The starting design was a 69-residue minibinder modelled against a FecR protein domain-containing protein from Hydrogenophaga, possibly a single domain of it. No binder here was made or assayed, so every structure and every effect on binding is a prediction.

Target sequence: MRALIALSLALGLSSISSLSTAQSVLPESSRIGTFKQVEGEAWVGPAASRRTASSGDGVQVSDRLTTGKAGAATITLKDGTILTMGPDTAMDLSQFAFDSTTQEGNFLLDLLQGSVRVVTGLLGKVNPELFKVKTPTSVVGVRGTDFIVETEAAR

Starting design: MEYIVIEPKGGIEPVVSELGEDYVVFISGNTRVYIFLSSLDNLDLDRYSEEEREEILRRLRRNFRYRFR

Modelled complex:
């Protein structure tokens, strides 16, 4: 008498419920960009009421962004511009307007001290003359895709 | 073609002060601007000698369209 031995081996792979879905809240309509990565200490918000910055936090026009002496931060703007702040950096997002339909807009970053690497998005590629970084001694416009601006504070 | 426009607030014209392997540095007052040369058209500096890099620097100086102030 040959009994058919049912091989019940198909049960280990059932529920792969590896839910790494702890996704954070989506931004509000006033957001012009998002912190992608923060190392060390960084702060964001109106100059008079800054808060600590973390990955996923939104940024708005007129926000001041700062990093500590060992800090760094990466911010992605809505036009795809990537800003990477070096240590001991303070900067203001003074102007940002970008209409993805007409590709019109402008950008003014006021670098008060420290350093920022800029990888331009659509605004800087289409309207480079309207994409500017201001420092205490200079206004910088670069018709390129990747550059660093570094400055010292005004006295 | 890519331009570099640096407008000094104190009327001091920026100068190219340094040519590295993959960037050029512009200085205006207390501001440094590092331009990665891979982001400029027709430039691949990784393969150039010191003499060739000096010529590339001369080309960059020629290609500016604005006076820096």
């Amino acid at each position: 008498m040959r009994a058919l031995i049912a091989l019940s081996l198909a049960l280990g792979l059932s529920s792969i419920s590896s839910l790494s879905t702890a996704q954070s809240v989506l931004p509000e309509s006033s957001r012009i960009g998002t912190f992608k990565q923060v190392e060390g200490e960084a702060w964001v918000g109106p100059a008079a009421s800054r808060r600590t910055a973390s990955s996923g936090d939104g940024v708005q026009v007129s926000d001041r962004l700062t990093t500590g002496k060992a800090g760094a931060a990466t911010i992605t703007l809505k036009d795809g511009t990537i800003l990477t702040m070096g240590p001991d950096t303070a900067m203001d997002l003074s102007q940002f307007a970008f209409d993805s339909t007409t590709q019109e807009g402008n950008f003014l970053l006021d670098l008060l001290q420290g350093s920022v690497r800029v990888v331009t998005g659509l605004l800087g590629k289409v309207n480079p003359e309207l994409f500017k970084v201001k420092t205490p001694t200079s206004v910088v416009g670069v018709r390129g895709t990747d550059f660093i601006v570094e400055t010292e504070a005004a006295r | 073609m890519e331009y570099i426009v640096i407008e000094p607030k104190g009327g001091i014209e920026p100068v190219v002060s340094e040519l590295g392997e993959d960037y050029v540095v512009f200085i205006s007052g207390n501001t440094r601007v590092y331009i990665f040369l891979s982001s400029l058209d027709n430039l691949d500096l990784d393969r150039y000698s010191e003499e060739e890099r000096e010529e590339i620097l001369r080309r960059l100086r020629r290609n500016f369209r604005y006076r820096f102030r």

Residues numbered above 100 belong to the target, and the rest to the binder. The binder sat against two target strands and paired with both through backbone hydrogen bonds. Around its first strand, Y3, V5, E7 and K9 paired with R143, G141, V139 and T137. In its fourth strand, R32 and Y34 paired with E150 and I148. The side chains of I6, V33 and I35 met the target's V140 and V142, T31 reached a cluster of target threonines, and F36 lay across R117, D146 and I148. Each step changed the parent sequence, meaning the best design up to that point, and was judged against it.

The first step, V33F, was predicted to be deleterious. In the fourth strand, V33 had rested against the target's V140, and with phenylalanine the binder could no longer be placed with confidence. The likely reading is that a site suited to a small, branched side chain had no room for a ring.

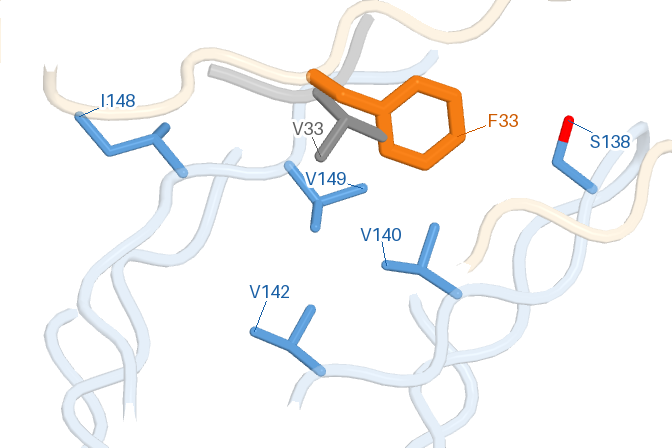
V33F near the target's V140 and V149, with the old side chain in gray, the new one in orange and target residues in blue. Each close-up shows one of several predicted models, with close polar atoms joined by dashes; the text goes by what most predictions agree on, which may be fewer bonds.

T31L+I35T was predicted to be deleterious, and again no reliable binding geometry emerged. T31 had hydrogen-bonded to the target's T135, T137 and T151, which a leucine side chain cannot do. I35 had made a nonpolar contact with V142, for which threonine is smaller and more polar. Either mismatch could have been responsible.

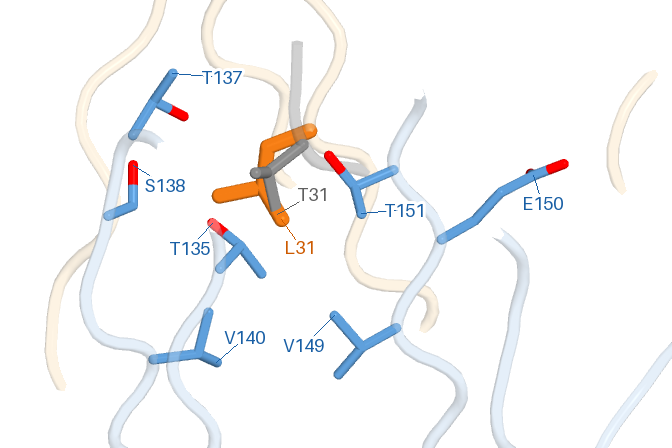
T31L among the target's T135, T137 and T151.

For S28T+S39E, the predicted effect was neutral. T28 kept the hydrogen bonds to the target's S138 but lost the one to T137. E39, in the first helix, gained hydrogen bonds to T145 while bringing its charge close to the acidic D146. The binder also shifted, and its first strand slipped in register, so that I4 and I6 paired with V139 and G141 in place of E7 and V5. This rearrangement brought no net gain.

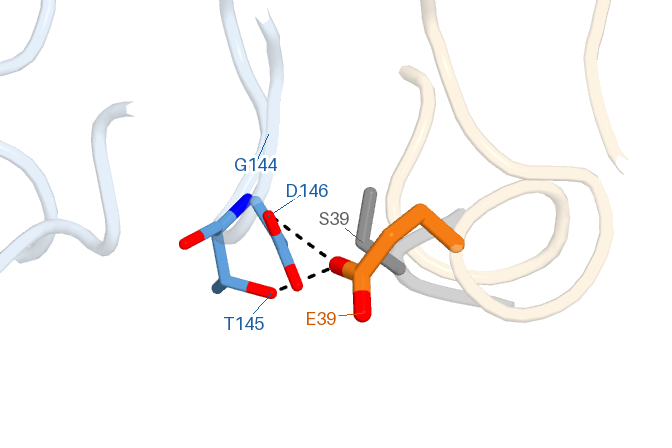
S39E beside the target's T145 and D146.

V5N+F36Y was likewise predicted to be neutral. N5 preserved the pairing with the target's G141, a bond made by the main chain. Y36 covered R117, D146 and I148 as phenylalanine had, and added a backbone hydrogen bond with D146. A ring of similar size apparently did the same job.

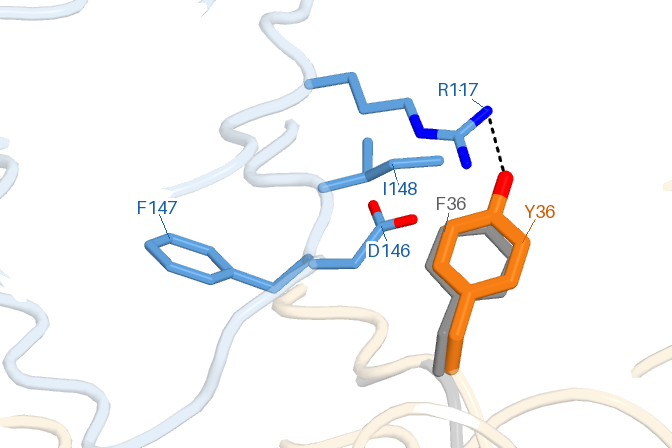
F36Y with the target's R117, D146 and I148.

The pair I4V+V33F was predicted to be deleterious. I4, in the first strand, had only grazed the target's G141 and V142, while V33 had met V140. The variant had no dependable placement on the target. Since V33F alone had done the same, trimming position 4 evidently failed to rescue it.

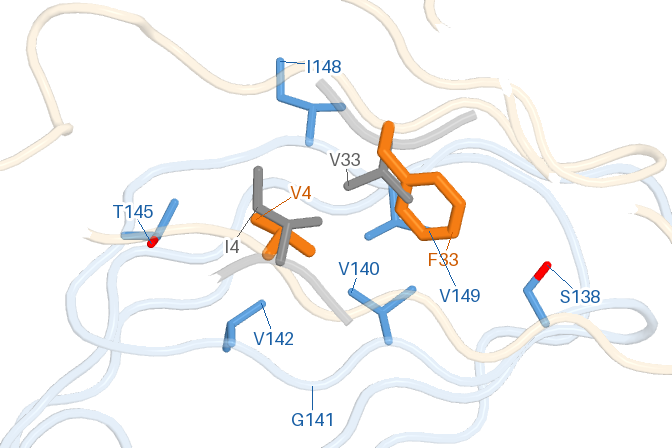
I4V+V33F near the target's V140, G141 and V142.

V5Q+K9V was predicted to be neutral. Q5 lost the pairing with G141 and merely brushed it. K9, in a loop, had hydrogen-bonded to the backbone of T135 and T137 and lain along P136 and S138, whereas V9 made no lasting contact. However, the lysine had also sat near the target's positively charged K134, so relief of that repulsion may have offset the losses.

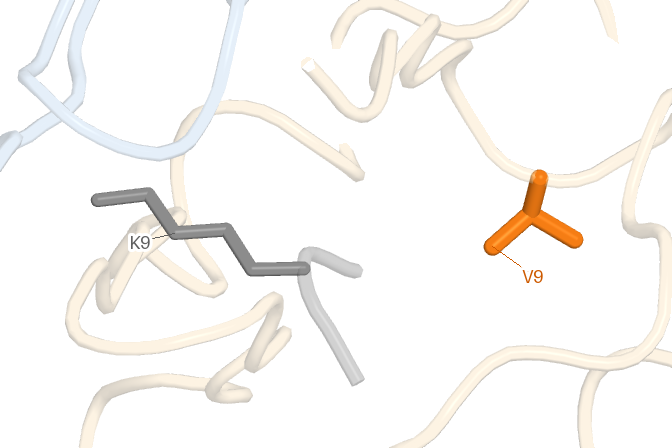
K9V, with the old binder laid onto the new pose and no target residue near enough to draw.

K9L+Y34R was predicted to be beneficial. L9 kept the backbone bond with T137 and lay against T137, S138 and V139, with no charge to oppose K134. R34 held the pairing and side-chain contact with I148 but gave up the tyrosine's contacts with E150, and V33 now also reached V149. Leucine plausibly removed the repulsion while keeping the loop seated, although the two changes were not separated. Both entered the parent sequence.

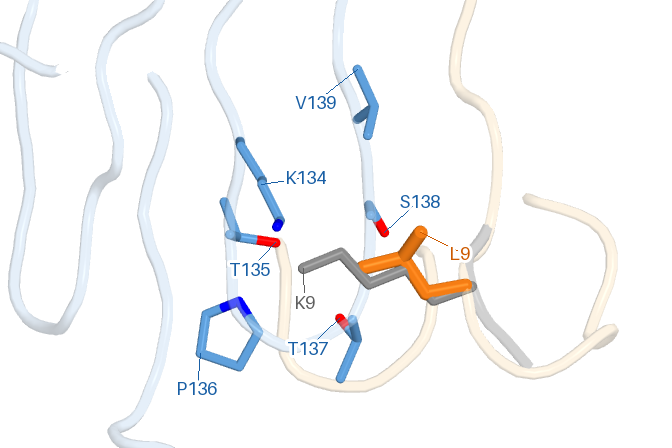
K9L along the target's K134, T137, S138 and V139.

E7P+R32L was predicted to be strongly deleterious. E7 had paired with the target's V139, and P7 made no steady contact. Proline lacks an amide hydrogen and constrains the backbone, so it fits poorly in a paired strand. L32 kept the backbone bond with E150 and rested against that residue. Elsewhere, I4 replaced I6 against V140, and T31 lost its bond to T151. Proline was the likelier culprit, though it was not tried alone.

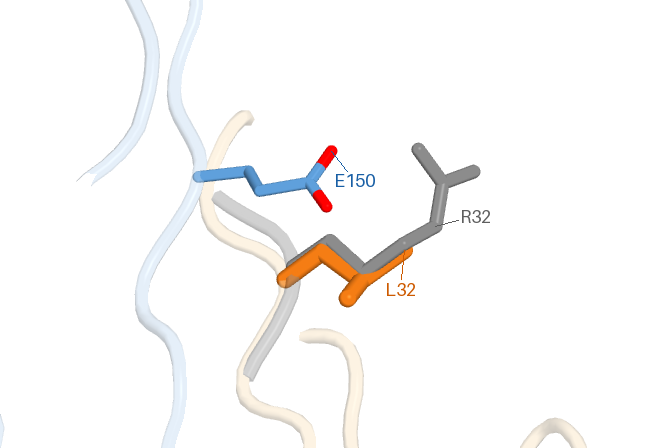
R32L next to the target's E150.

The prediction for S28V+N30S was beneficial. V28, in the third strand, exchanged its hydrogen bonds with the target's S138 for simple packing, while its backbone still bonded to T137. In the following loop, S30 lost the bonds to T137 and T151, stayed against E152 and gained a backbone bond with it. T31 no longer touched S138. Valine favors strands, which may have helped, but neither change could be credited alone. Both were carried forward.

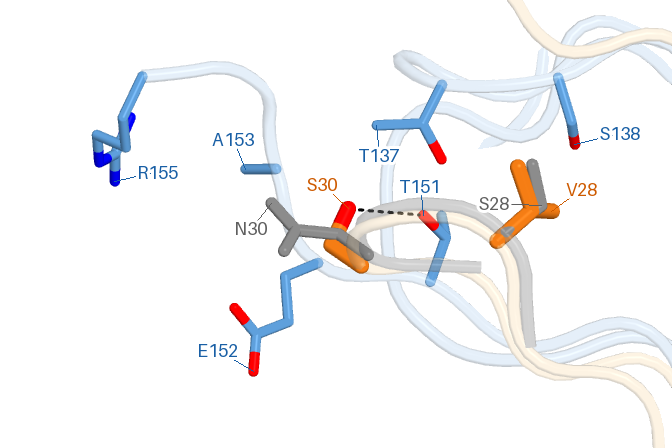
S28V+N30S near the target's T137, S138, T151 and E152.

L43E was predicted to be beneficial and joined the parent sequence. Neither residue at this loop position touched the target consistently. Elsewhere, I12 came against T137, while the I6 contact with V140, the S30 backbone bond with E152 and a salt bridge between R32 and E150 disappeared. These contacts did not explain the gain, though glutamate may simply suit a position away from the interface.

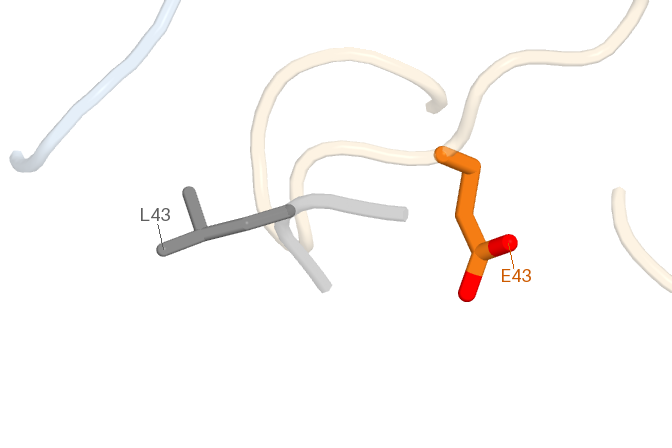
L43E, with the old binder laid onto the new pose and no target residue within drawing range.

S30D+F36E was predicted to be deleterious. D30 formed a salt bridge with the target's R155 but sat near the like-charged E152. E36 kept the backbone pairing with D146 and added a bond to T145, yet lost the ring's contacts with R117 and I148. R34 also stopped packing against I148. The new polar bonds apparently did not repay the lost packing and the crowding of negative charge.

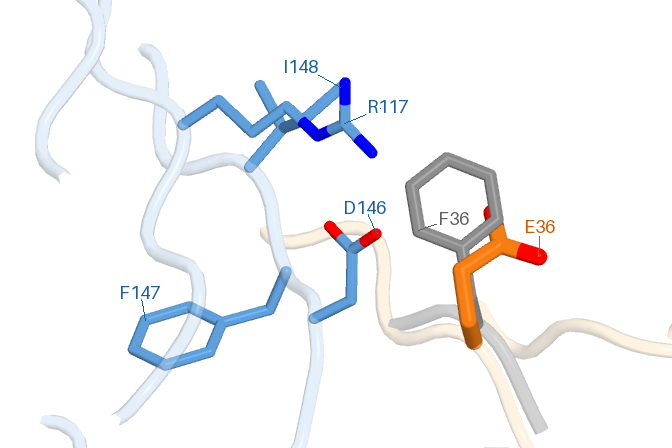
F36E near the target's R117, D146 and I148.

With V5D+F36W, the predicted effect was strongly deleterious. D5 remained paired with G141 and gained a salt bridge with the target's K132. W36 stayed with D146 but no longer met R117 or I148, suggesting that the larger ring could not lie where phenylalanine had. Aspartate is also a poor strand former, so either change may have contributed. Elsewhere, I6 and L9 picked up V140 and K134, while I12 left T137.

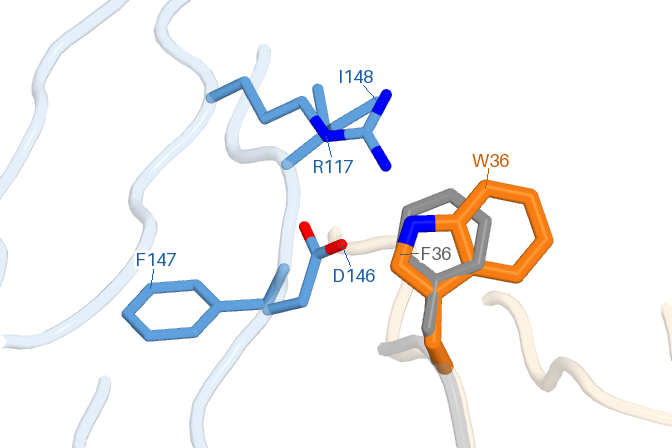
F36W beside the target's R117, D146 and I148.

F36E+I56R was predicted to be deleterious. Once more, glutamate at position 36 retained D146 and lost R117 and I148, and Y3 also stopped resting against R143. Position 56, in the second helix, had no stable target contact before or after. This pointed toward F36E, although an effect of I56R on the binder's fold could not be excluded.

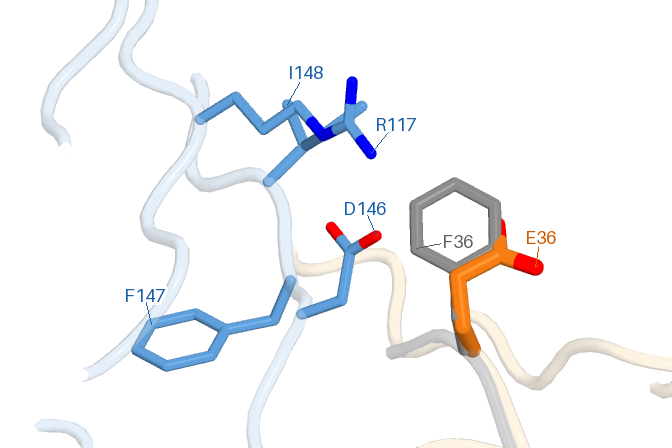
F36E with the target's R117, D146, F147 and I148.

G10E was predicted to be neutral. This loop position did not engage the target with either residue. Nearby, E7 gained packing against V139 and L9 lost it against S138, small adjustments that seem to have balanced.

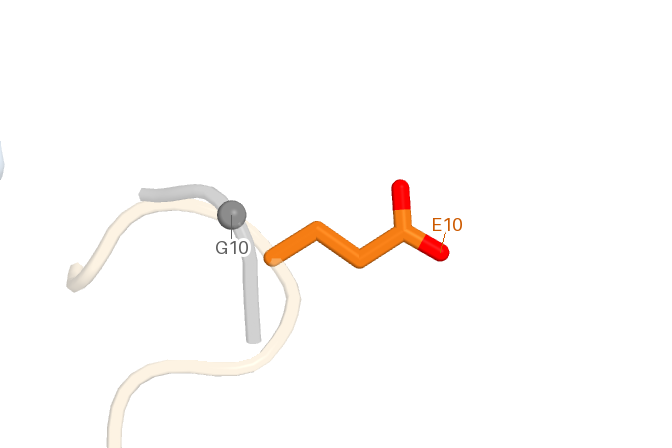
G10E, with no target residue close enough to draw.

The combination F36E+R53K was predicted to be strongly deleterious. E36 bonded through its backbone to T145 and D146 but again lost R117 and I148. R53K was a conservative change in the second helix, away from the interface. F36E had now accompanied a decline with three different partners, making it the probable common cause, though the contacts did not show why this decline was larger.

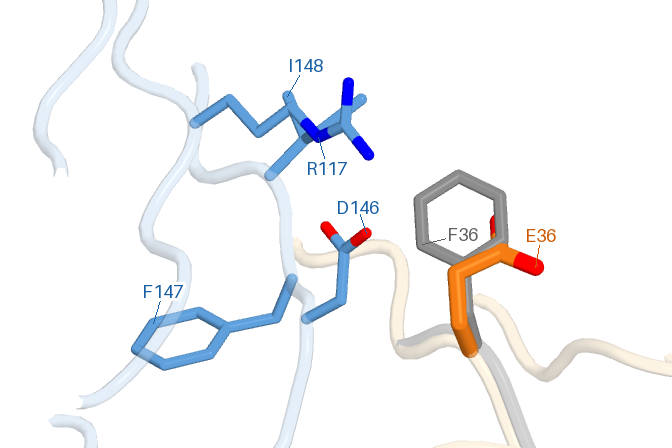
F36E alongside the target's R117, D146 and I148.

On its own, L9I was predicted to be neutral. Isoleucine kept the backbone bond with T137 and the packing against T137 and S138, but did not reach V139. Elsewhere, the S39 backbone gained a bond to T145. The site appeared to accept either isomer.

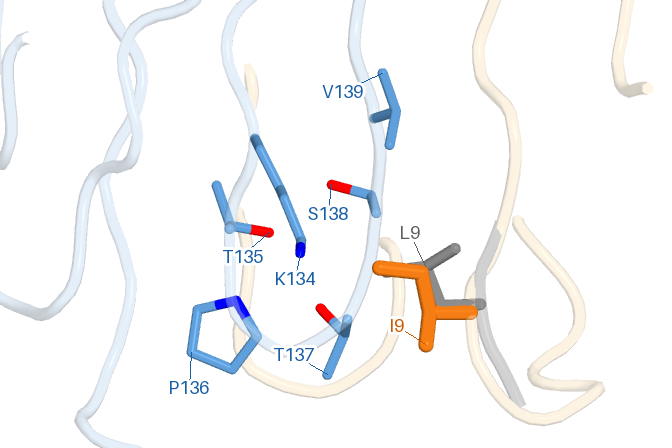
L9I along the target's T137, S138 and V139.

R32H was also predicted to be neutral. Histidine preserved the backbone pairing with the target's E150, which suggested that the main chain mattered more here than the arginine's charge. New contacts of V28 with T137 and S30 with T151 brought no clear advantage.

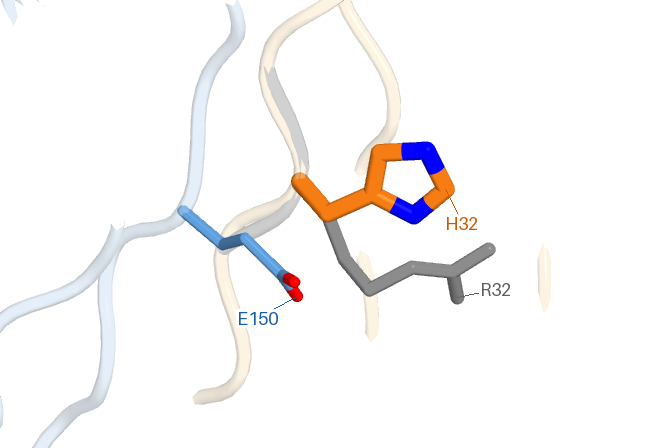
R32H beside the target's E150.

V5A+G29A was predicted to be deleterious. A5 still paired with G141, and A29, in a loop, pressed against T137, which glycine had only skimmed. L9 gained contact with K134, while I12 lost T137. These contacts left the cause unclear. Alanine favors strands less than valine does, and the loop may have needed glycine's flexibility.

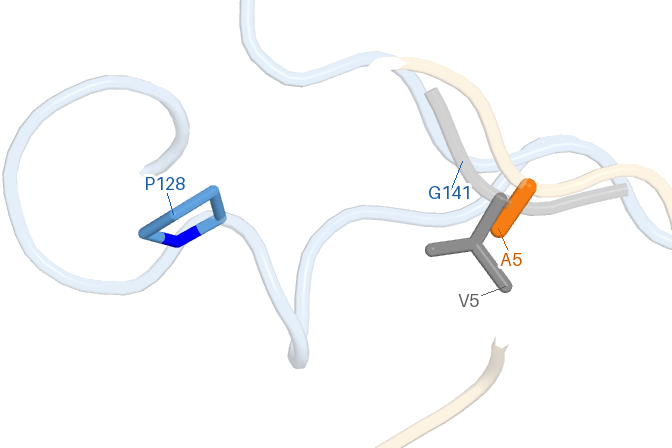
V5A near the target's P128 and G141.

The best design overall therefore carried K9L+S28V+N30S+Y34R+L43E. It was predicted to bind far better than the starting design, with a confidently modelled interface.

Final design: MEYIVIEPLGGIEPVVSELGEDYVVFIVGSTRVRIFLSSLDNEDLDRYSEEEREEILRRLRRNFRYRFR

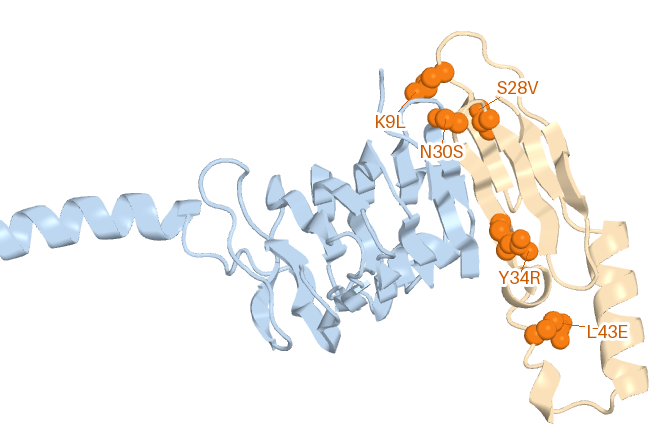
The whole final complex, with the target in pale blue, the binder in pale orange and side chains that differ from the start as orange spheres.

Taken together, the predictions favored a binder that paired with both target strands, through the backbone of positions 3, 5, 7 and 9 on one side and 32, 34 and 36 on the other. They favored a small, branched side chain at 33 against V140 and V149, and a medium-sized aromatic ring at 36 across R117, D146 and I148, where tyrosine also served. Leucine or isoleucine suited position 9, near the target's K134. The best design also kept a hydroxyl at 31 among the target's threonines and an aliphatic side chain at 35 against V142 and F147, although these were only changed together. V28, S30 and R34 were favored as members of pairs, and E43 on its own.

The clearest change to avoid was phenylalanine at 33. Proline at 7, glutamate or tryptophan at 36, aspartate at 5 or 30, and alanine at 5 or 29 appeared only in disfavored pairs, so their individual costs remained inferences. In these models, a new salt bridge did not compensate when the packing around position 36 was lost.